Biochemist: The target is FliJ, a flagellar protein from Mizugakiibacter, and the binder is a 92-residue minibinder.

Target sequence: MSRRADSMGKAAELAGERAGSAGRRLAEQQRLLASGEAQLRELEHFRDEYAGTLQGGVDVRALLNHRQFLQRINEAIEHQRGVVQRQREALEQERIRWLAARSRAKALESVARRFQDADRRADERREQAQADERTQRPPAAPWSDEDG

Starting binder: MKELKKIAKSKDYKELVKEIRKIVKKSNDPDAKILKFLLKLAIRILENDPDPEEFKKIVEALKKFVKNPSDPDAQQDFLDFLLEVLKKKNKK

Backbone model:
């Protein structure tokens, strides 16, 4: 009983450590996605700002350079959209892994707690029986008066 | 454009970003919009904490660009460089 409670406690502790590790990986993937999304928003903002700068009175060479610059920015945006999509997929995978690790840790902790509670109740019954034995020990019977 | 030459002498990315931001704030010239865009993109890359070799390459590319910042070919070359740096960071 005590060995079983110790073994289950160690298993619950290991599962807790695995859940913690999964949580750290999830948080890191969240930061990567946030950074990737911020980069995408910045590129889109730059493209929109630059696209809105073409004014009347510019010559043909300026128009061609403007279009070429926009094309390069749009290519970078499409590449970054792919990066963000892959980061979203990776985040979902880490979320799935974290949820599974957390569920397992909770289940093992519940089992470990049941063993610990059973040991505690058994100890309490033993202590009560020992206390009852001390207080209920018969007084010296008249026939057991060896001193006298 | 003398302030652009000071950029090339910066020793770490935080000092470089500070100098670039000063130039971006000072420029209200509509014809400087391409310069502002390229410098803002460079700031973003530098704030992603490049390793020493990447930082050196960014400084070298910036030095080339500031020699002729109004030249469309120099502008395109610098844009291509900056976009390639962003692309490499995203492969990780």
């Amino acid at each position: 009983m005590s060995r079983r409670a110790d073994s289950m406690g160690k298993a619950a502790e290991l599962a807790g450590e695995r859940a913690g590790s999964a949580g750290r990986r999830l948080a890191e993937q969240q930061r990567l996605l946030a950074s990737g999304e911020a980069q995408l928003r910045e590129l889109e903002h730059f493209r929109d700002e630059y696209a809105g700068t073409l004014q009347g009175g510019v010559d043909v060479r300026a128009l061609l350079n403007h279009r070429q610059f926009l094309q390069r920015i749009n290519e970078a945006i499409e590449h970054q959209r792919g990066v963000v999509q892959r980061q979203r997929e990776a985040l979902e995978q880490e979320r799935i892994r974290w949820l599974a690790a957390r569920s397992r840790a909770k289940a093992l902790e519940s089992v470990a707690r049941r063993f610990q509670d059973a040991d505690r109740r058994a100890d309490e019954r033993r202590e009560q029986a020992q206390a009852d034995e001390r207080t209920q020990r018969p007084p010296a019977a008249p026939w057991s008066d060896e001193d006298g | 454009m003398k302030e652009l030459k000071k950029i090339a002498k910066s020793k770490d990315y935080k000092e470089l970003v500070k100098e670039i931001r000063k130039i971006v704030k000072k420029s209200n010239d509509p014809d400087a919009k391409i310069l502002k865009f390229l410098l803002k993109l460079a700031i973003r890359i530098l704030e992603n904490d490049p390793d020493p070799e990447e930082f050196k390459k960014i400084v070298e590319a910036l030095k080339k660009f500031v020699k002729n910042p109004s030249d469309p070919d120099a502008q395109q070359d610098f844009l291509d460089f900056l976009l390639e740096v962003l692309k490499k960071k995203n492969k990780k």

What is the site like?

Structural biologist: It is a helical surface where the target's aromatic F46, Y50 and F69 lie among polar and charged residues such as Q39, E42, R72, H79 and R86. The binder meets it with helices 3 and 5. Every structure, and every gain, loss or tie in binding, is computed rather than measured.

Biochemist: The starting binder is our first reference. Its F37 packs on target F46, while its N48 grazes target Q39 and its Q76 grazes target Q68, F69 and R72. Assume F37Y, N48D and Q76E are introduced. Is binding predicted to drop?

Structural biologist: Yes, it is predicted to drop, and no reliable pose emerges. Added polarity near the target's aromatic rings may be costly, but no single mutation can be blamed.

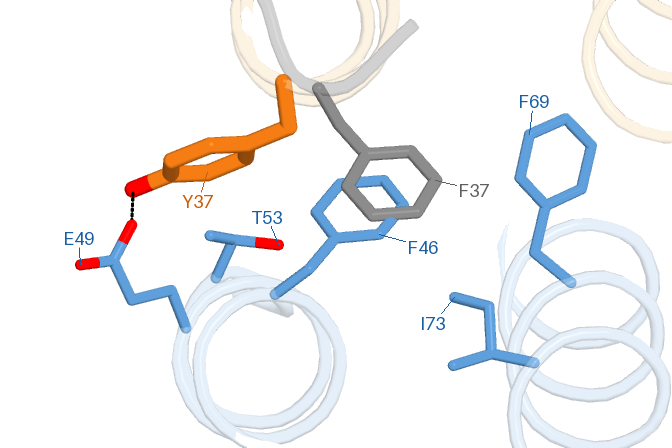
F37Y near target F46, F69 and I73, with the old side chain gray, the new one orange and target residues blue. Dashes in these pictures mark polar contacts in a single prediction; the discussion ignores those that don't recur across predictions.

Biochemist: Binder I34 packs on target Y50 and F69, and binder Q75 brushes that F69. Does I34V with Q75M make a stronger predicted partner than the reference?

Structural biologist: No, a weaker one. The binder's placement becomes uncertain, so contacts offer no explanation.

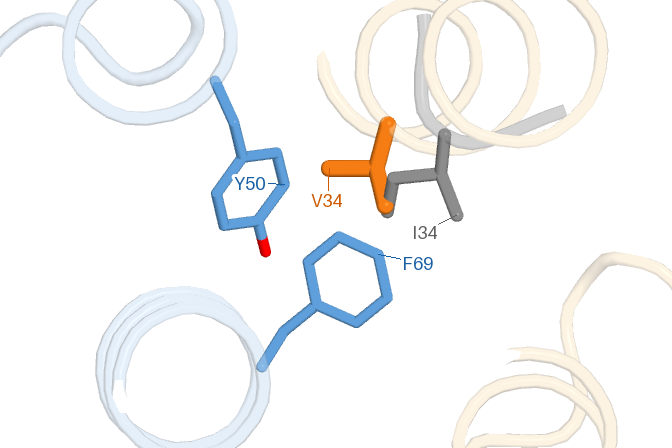
I34V with target Y50 and F69.

Biochemist: Up, down or flat: what is predicted for I34V alone, against those same rings?

Structural biologist: Flat, so the reference stays. Valine still reaches target Y50 and F69, which suggests the previous loss came from Q75M or the pairing.

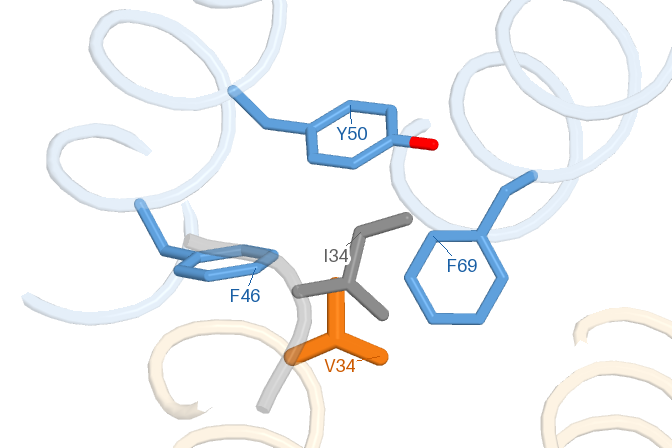
I34V with target F46, Y50 and F69.

Biochemist: Binder N48 and Q75 only skim target Q39 and F69, respectively. Would N48T with Q75T lower predicted binding?

Structural biologist: Yes, and the complex has no dependable pose. Threonine's branched side chain is a poor helix former, which might matter even at the interface's edge.

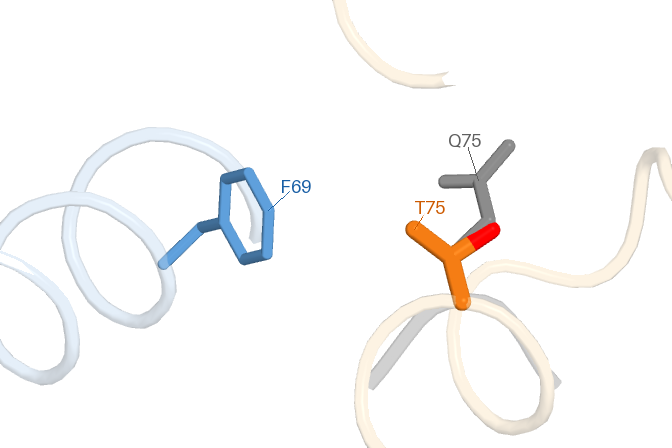
Q75T beside target F69.

Biochemist: Binder I34 and L79 both pack on target F69, with binder Q75 just in reach. Do I34V, Q75S and L79F give a stronger modelled partner?

Structural biologist: No, a weaker one, again without a trustworthy pose. Each variant changing binder Q75 has lost ground, though always with other mutations present.

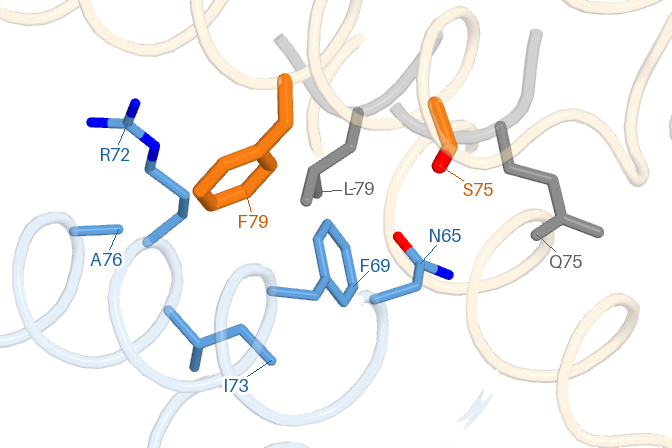
L79F and Q75S near target F69, R72 and I73.

Biochemist: Binder P72 rests against target N65. Which way does the prediction move with P72G?

Structural biologist: It stays flat. Glycine makes no lasting target contact, so the proline's packing seems to contribute little. The reference is still the starting binder.

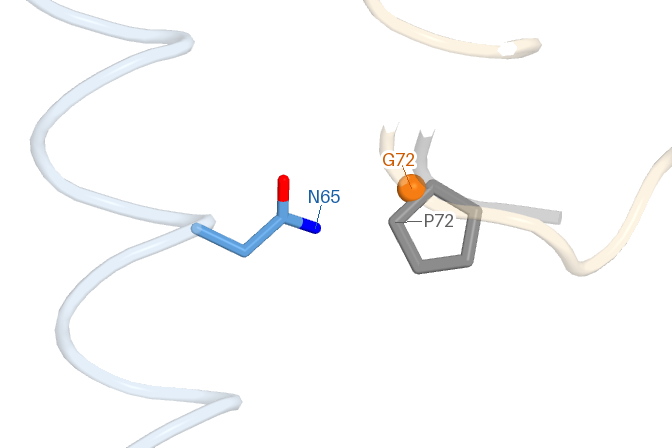
P72G beside target N65.

Biochemist: Binder L86 grazes target Q39, and binder N90 hydrogen-bonds to target Q80 and packs on target V83. Suppose we make L86Q and N90D. Is binding expected to fall?

Structural biologist: No, it is expected to rise, and this becomes the reference. Binder D90 packs on target H79 and forms a salt bridge with target R86, while binder Q86 lightly touches target Q39, H79 and Q80. Elsewhere, binder Q76 gains packing on target F69, and binder R44 loses its packing on target E42. The charge pair is a plausible cause, but neither mutation is isolated.

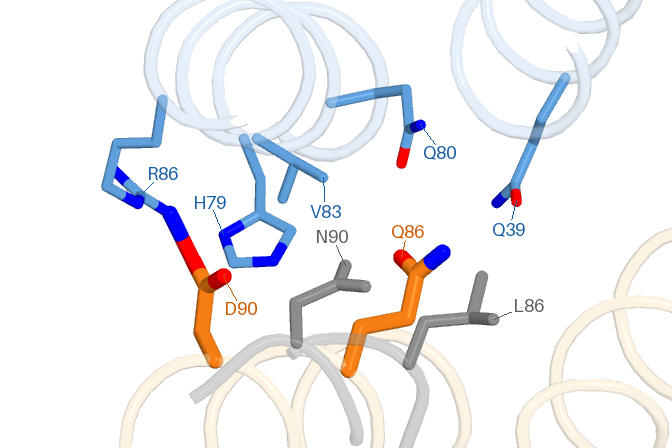
N90D and L86Q near target Q39, H79 and R86, with the old binder laid onto the new pose.

Biochemist: Binder F37 now packs on target L43 and F46, and binder Q86 has those light contacts. Does F37L with Q86Y strengthen predicted binding?

Structural biologist: No, it weakens it greatly. Leucine keeps target F46 but loses L43, the tyrosine packs on target Q39, and binder D90 stops packing on target H79. Leucine may be too small for this hydrophobic patch, though the tyrosine could contribute.

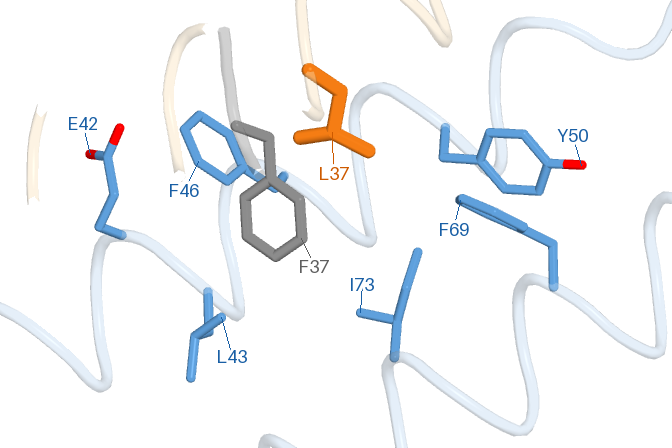
F37L near target L43, F46 and F69.

Biochemist: Binder K40 brushes target E42, binder R44 salt-bridges that glutamate and packs on target Q39, and binder Q76 packs on target F69. Up, down or flat for K40N, R44L and Q76W?

Structural biologist: Down, in the prediction. Binder N40 still brushes target E42, and binder L44 packs on target Q39 and Q80, with a backbone hydrogen bond to Q39. The tryptophan hydrogen-bonds to target N65 and packs on Q68, F69 and R72. Removing positive charge near target E42 may outweigh this added packing.

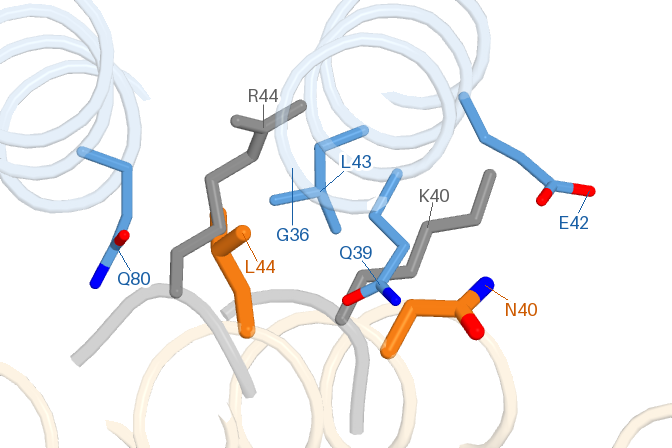
R44L and K40N near target Q39, E42 and Q80, with the old binder laid onto the new pose.

Biochemist: Assume F37L alone replaces the ring lying on target L43 and F46. Is binding predicted to drop?

Structural biologist: Yes, sharply, and no convincing pose remains. This mutation suffices for a large loss. Leucine is hydrophobic too, so phenylalanine's size and flat face probably matter.

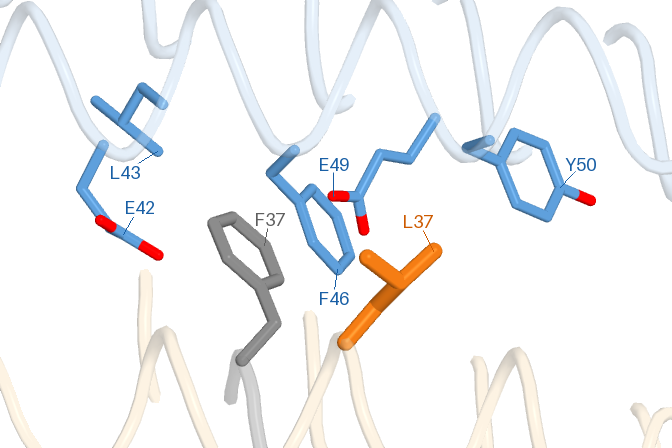
F37L near target L43, F46 and Y50.

Biochemist: Binder Q76 packs on target F69. Does Q76L give a stronger predicted partner?

Structural biologist: Yes, and it is the new reference. Leucine packs on target Q68 and F69. Binder P72 gains a backbone hydrogen bond to target N65, although binder D90 loses its packing on target H79. A moderately sized nonpolar side chain likely suits the F69 ring better than an amide does.

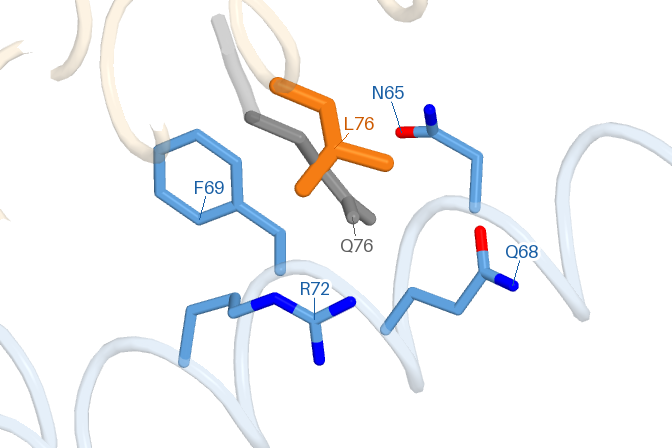
Q76L with target N65, Q68 and F69.

Biochemist: Binder I34 packs on target F46, Y50 and F69, binder L79 on target F69 and R72, and binder K87 on target H79. What is the predicted direction for I34F, L79F and K87R?

Structural biologist: Far down. Binder F34 keeps the same partners, but binder F79 trades target F69 for I73, and binder R87 hardly reaches target H79. Binder R44 gains packing on target E42, while the binder's K33 salt bridge to target E49 and P72 hydrogen bond to target N65 disappear. Extra rings may crowd the interface, though the cause is not isolated.

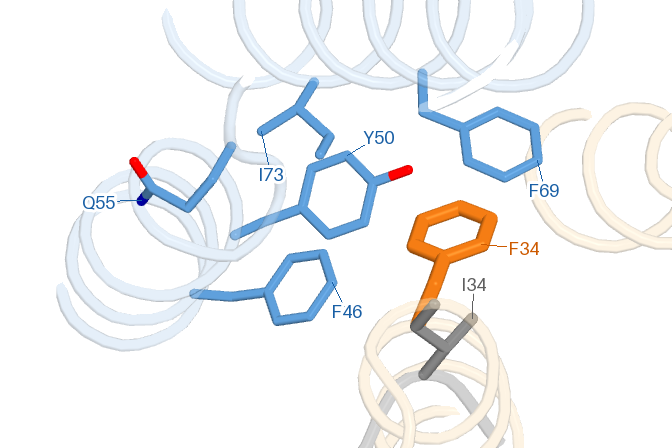
I34F near target F46, Y50 and F69.

Biochemist: With binder I34 touching those rings in this reference, would I34V alone reduce predicted binding?

Structural biologist: No, it stays level. Valine loses target F46 but keeps Y50 and F69, so that extra reach appears dispensable.

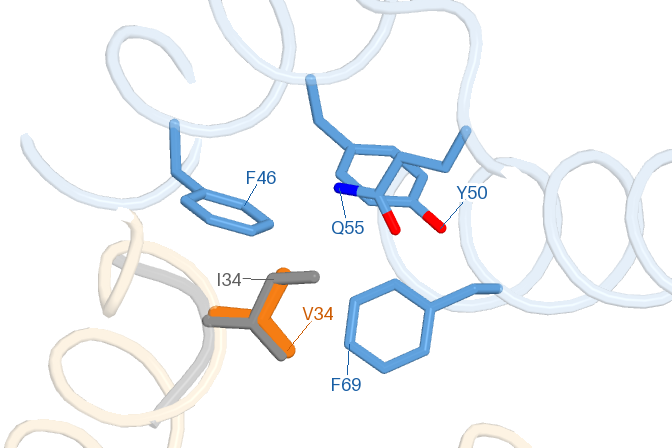
I34V among target F46, Y50, Q55 and F69.

Biochemist: Binder L41 skims target Q39. Binder R44 packs on Q39 and hydrogen-bonds to target S35, and binder P72 has packing and a backbone hydrogen bond with target N65. Do L41I, R44H and P72T make a stronger modelled partner?

Structural biologist: No, an equivalent one, so the reference stands. Isoleucine still skims target Q39, histidine keeps Q39 but loses S35, and threonine packs and hydrogen-bonds with N65. Binder F37 adds target F69 and I73, and binder K40 salt-bridges target E42. Gains and losses may cancel.

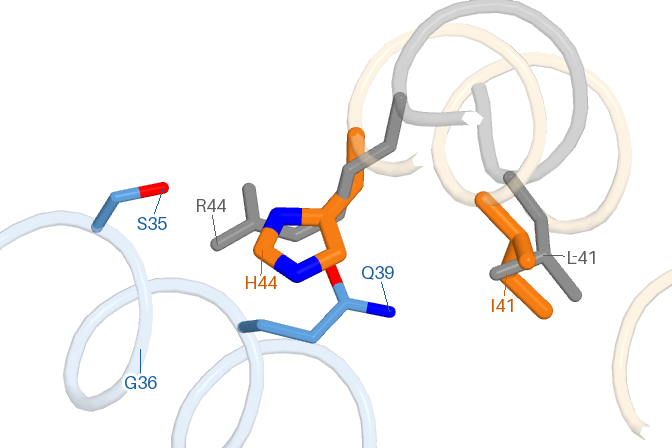
R44H and L41I near target S35, G36 and Q39.

Biochemist: Binder R44 contacts target S35 and Q39, binder E53 has no steady target contact, and binder L83 packs on target R72 and A76. Up, down or flat for R44Y, E53K and L83V?

Structural biologist: Predicted up, and all three are carried into the reference. The tyrosine packs on target Q39 and Q80 and hydrogen-bonds to Q80. The lysine stays off the interface, and the valine keeps only target R72. Binder F37, L38 and Q86 gain packing on target I73, F69 and H79, respectively, while binder P72, K87 and D90 lose some. Tyrosine's ring and hydroxyl plausibly suit the glutamines, but the credit belongs to the set.

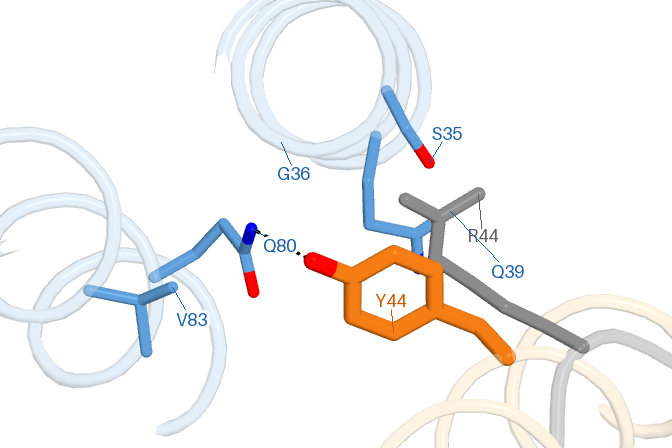
R44Y near target S35, Q39 and Q80.

Biochemist: Binder D80 salt-bridges target R72, binder V83 packs on that arginine, and binder Q86 packs on target H79. Assume D80S, V83I and Q86D. Is binding predicted to drop?

Structural biologist: Yes, steeply. Serine hydrogen-bonds to target R72, isoleucine packs on R72 and A76, and aspartate packs and hydrogen-bonds with H79. Binder K87 regains target H79, while binder P72 loses its bond to target N65. The lost salt bridge is a candidate, but these contacts do not clearly explain so large a fall.

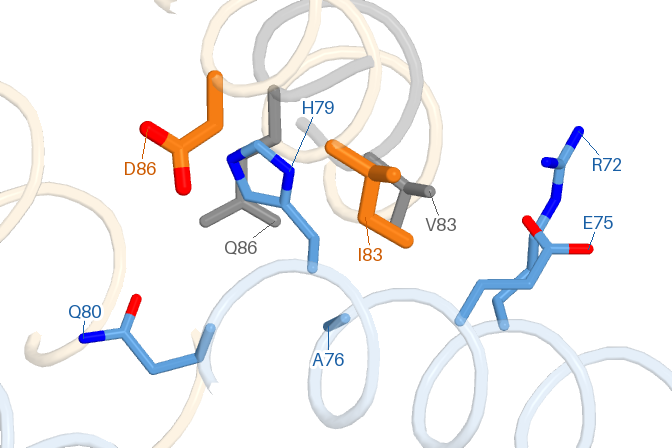
Q86D and V83I near target R72, A76 and H79.

Biochemist: Binder L39 has no stable target contact, and binder D80 pairs with target R72. Does L39V with D80S yield a stronger predicted partner?

Structural biologist: No, a comparable one. The valine stays uninvolved, and serine again hydrogen-bonds to target R72. Binder V83 picks up target E75, while binder K33 and I34 lose target E49 and Y50, respectively. The bridge to R72 seems replaceable, pointing to V83I, Q86D or the combination for the previous fall.

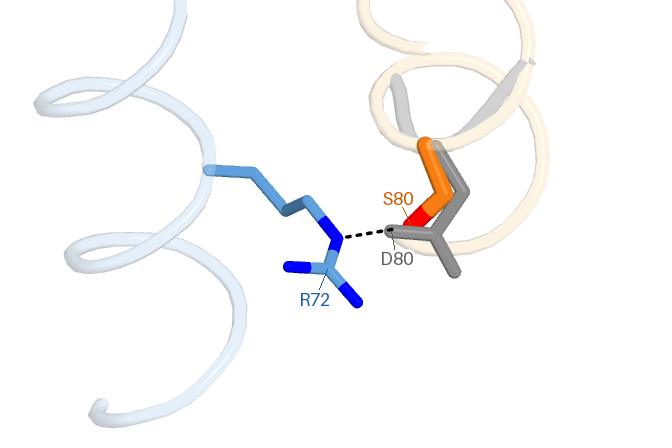
D80S beside target R72.

Biochemist: Binder I34 lies against target Y50 and F69. Where does I34K take the prediction?

Structural biologist: It stays flat. Lysine packs on both rings, perhaps using its hydrocarbon stem while its charge remains in solvent.

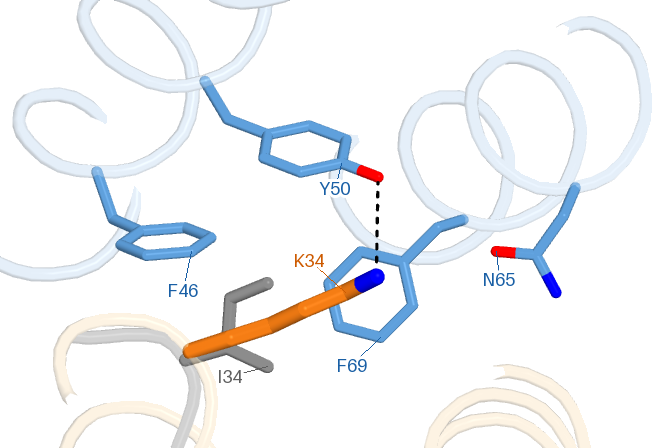
I34K near target F46, Y50 and F69.

Biochemist: Binder K89 makes no persistent target contact. Would K89D lower predicted binding?

Structural biologist: No, it holds level, and the reference is unchanged. Aspartate makes no steady contact either, which probably explains why reversing the charge matters so little.

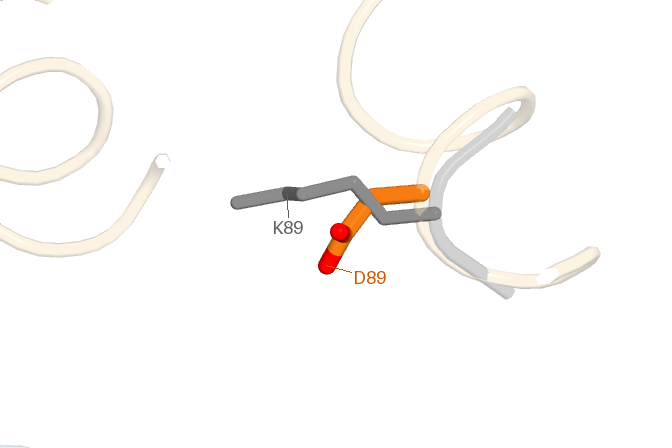
K89D, with no target residue close enough to draw.

Biochemist: Which design comes out best overall?

Structural biologist: The one carrying R44Y, E53K, Q76L, L83V, L86Q and N90D. It is predicted to bind far better than the start, with a confidently modelled interface.

Final binder: MKELKKIAKSKDYKELVKEIRKIVKKSNDPDAKILKFLLKLAIYILENDPDPKEFKKIVEALKKFVKNPSDPDAQLDFLDFLVEVQKKKDKK

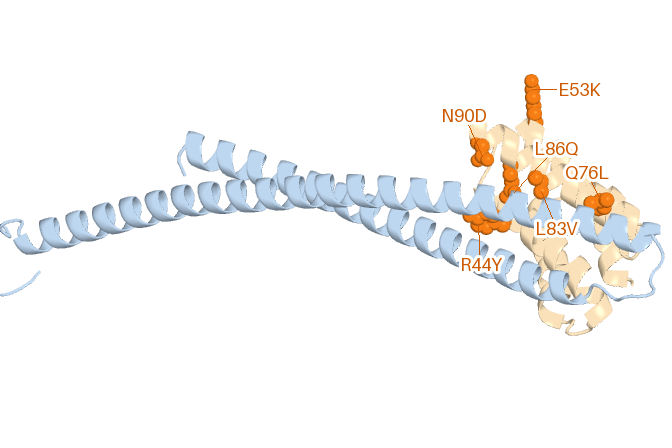
The final complex, with the target pale blue, the binder pale orange and side chains that differ from the start as orange spheres.

Biochemist: So what does this target want from a binder?

Structural biologist: The predictions favor a hydrophobic core, with binder F37 on target L43, F46 and I73, and binder L38, L76 and L79 around target F69. The clearest single-mutation lessons are to keep phenylalanine at binder 37 and prefer leucine to glutamine at 76. Binder 34 accepts isoleucine, valine or lysine against target Y50 and F69.

Around that core, they favor polar complements: binder Y44 against target Q39 and Q80, binder Q86 against target H79, and binder D90 against target R86, though each arrived with other mutations. The binder's K33, K40 and K87 pair with the target's E49, E42 and E75, although K87 also sits near the like-charged target R72. Binder 80 can apparently meet that arginine with aspartate or serine.

Avoid shrinking binder F37 to leucine. On the weaker evidence of combined mutations, be wary of replacing binder Q75, or of putting phenylalanine at binder 34 or 79 or aspartate at 86.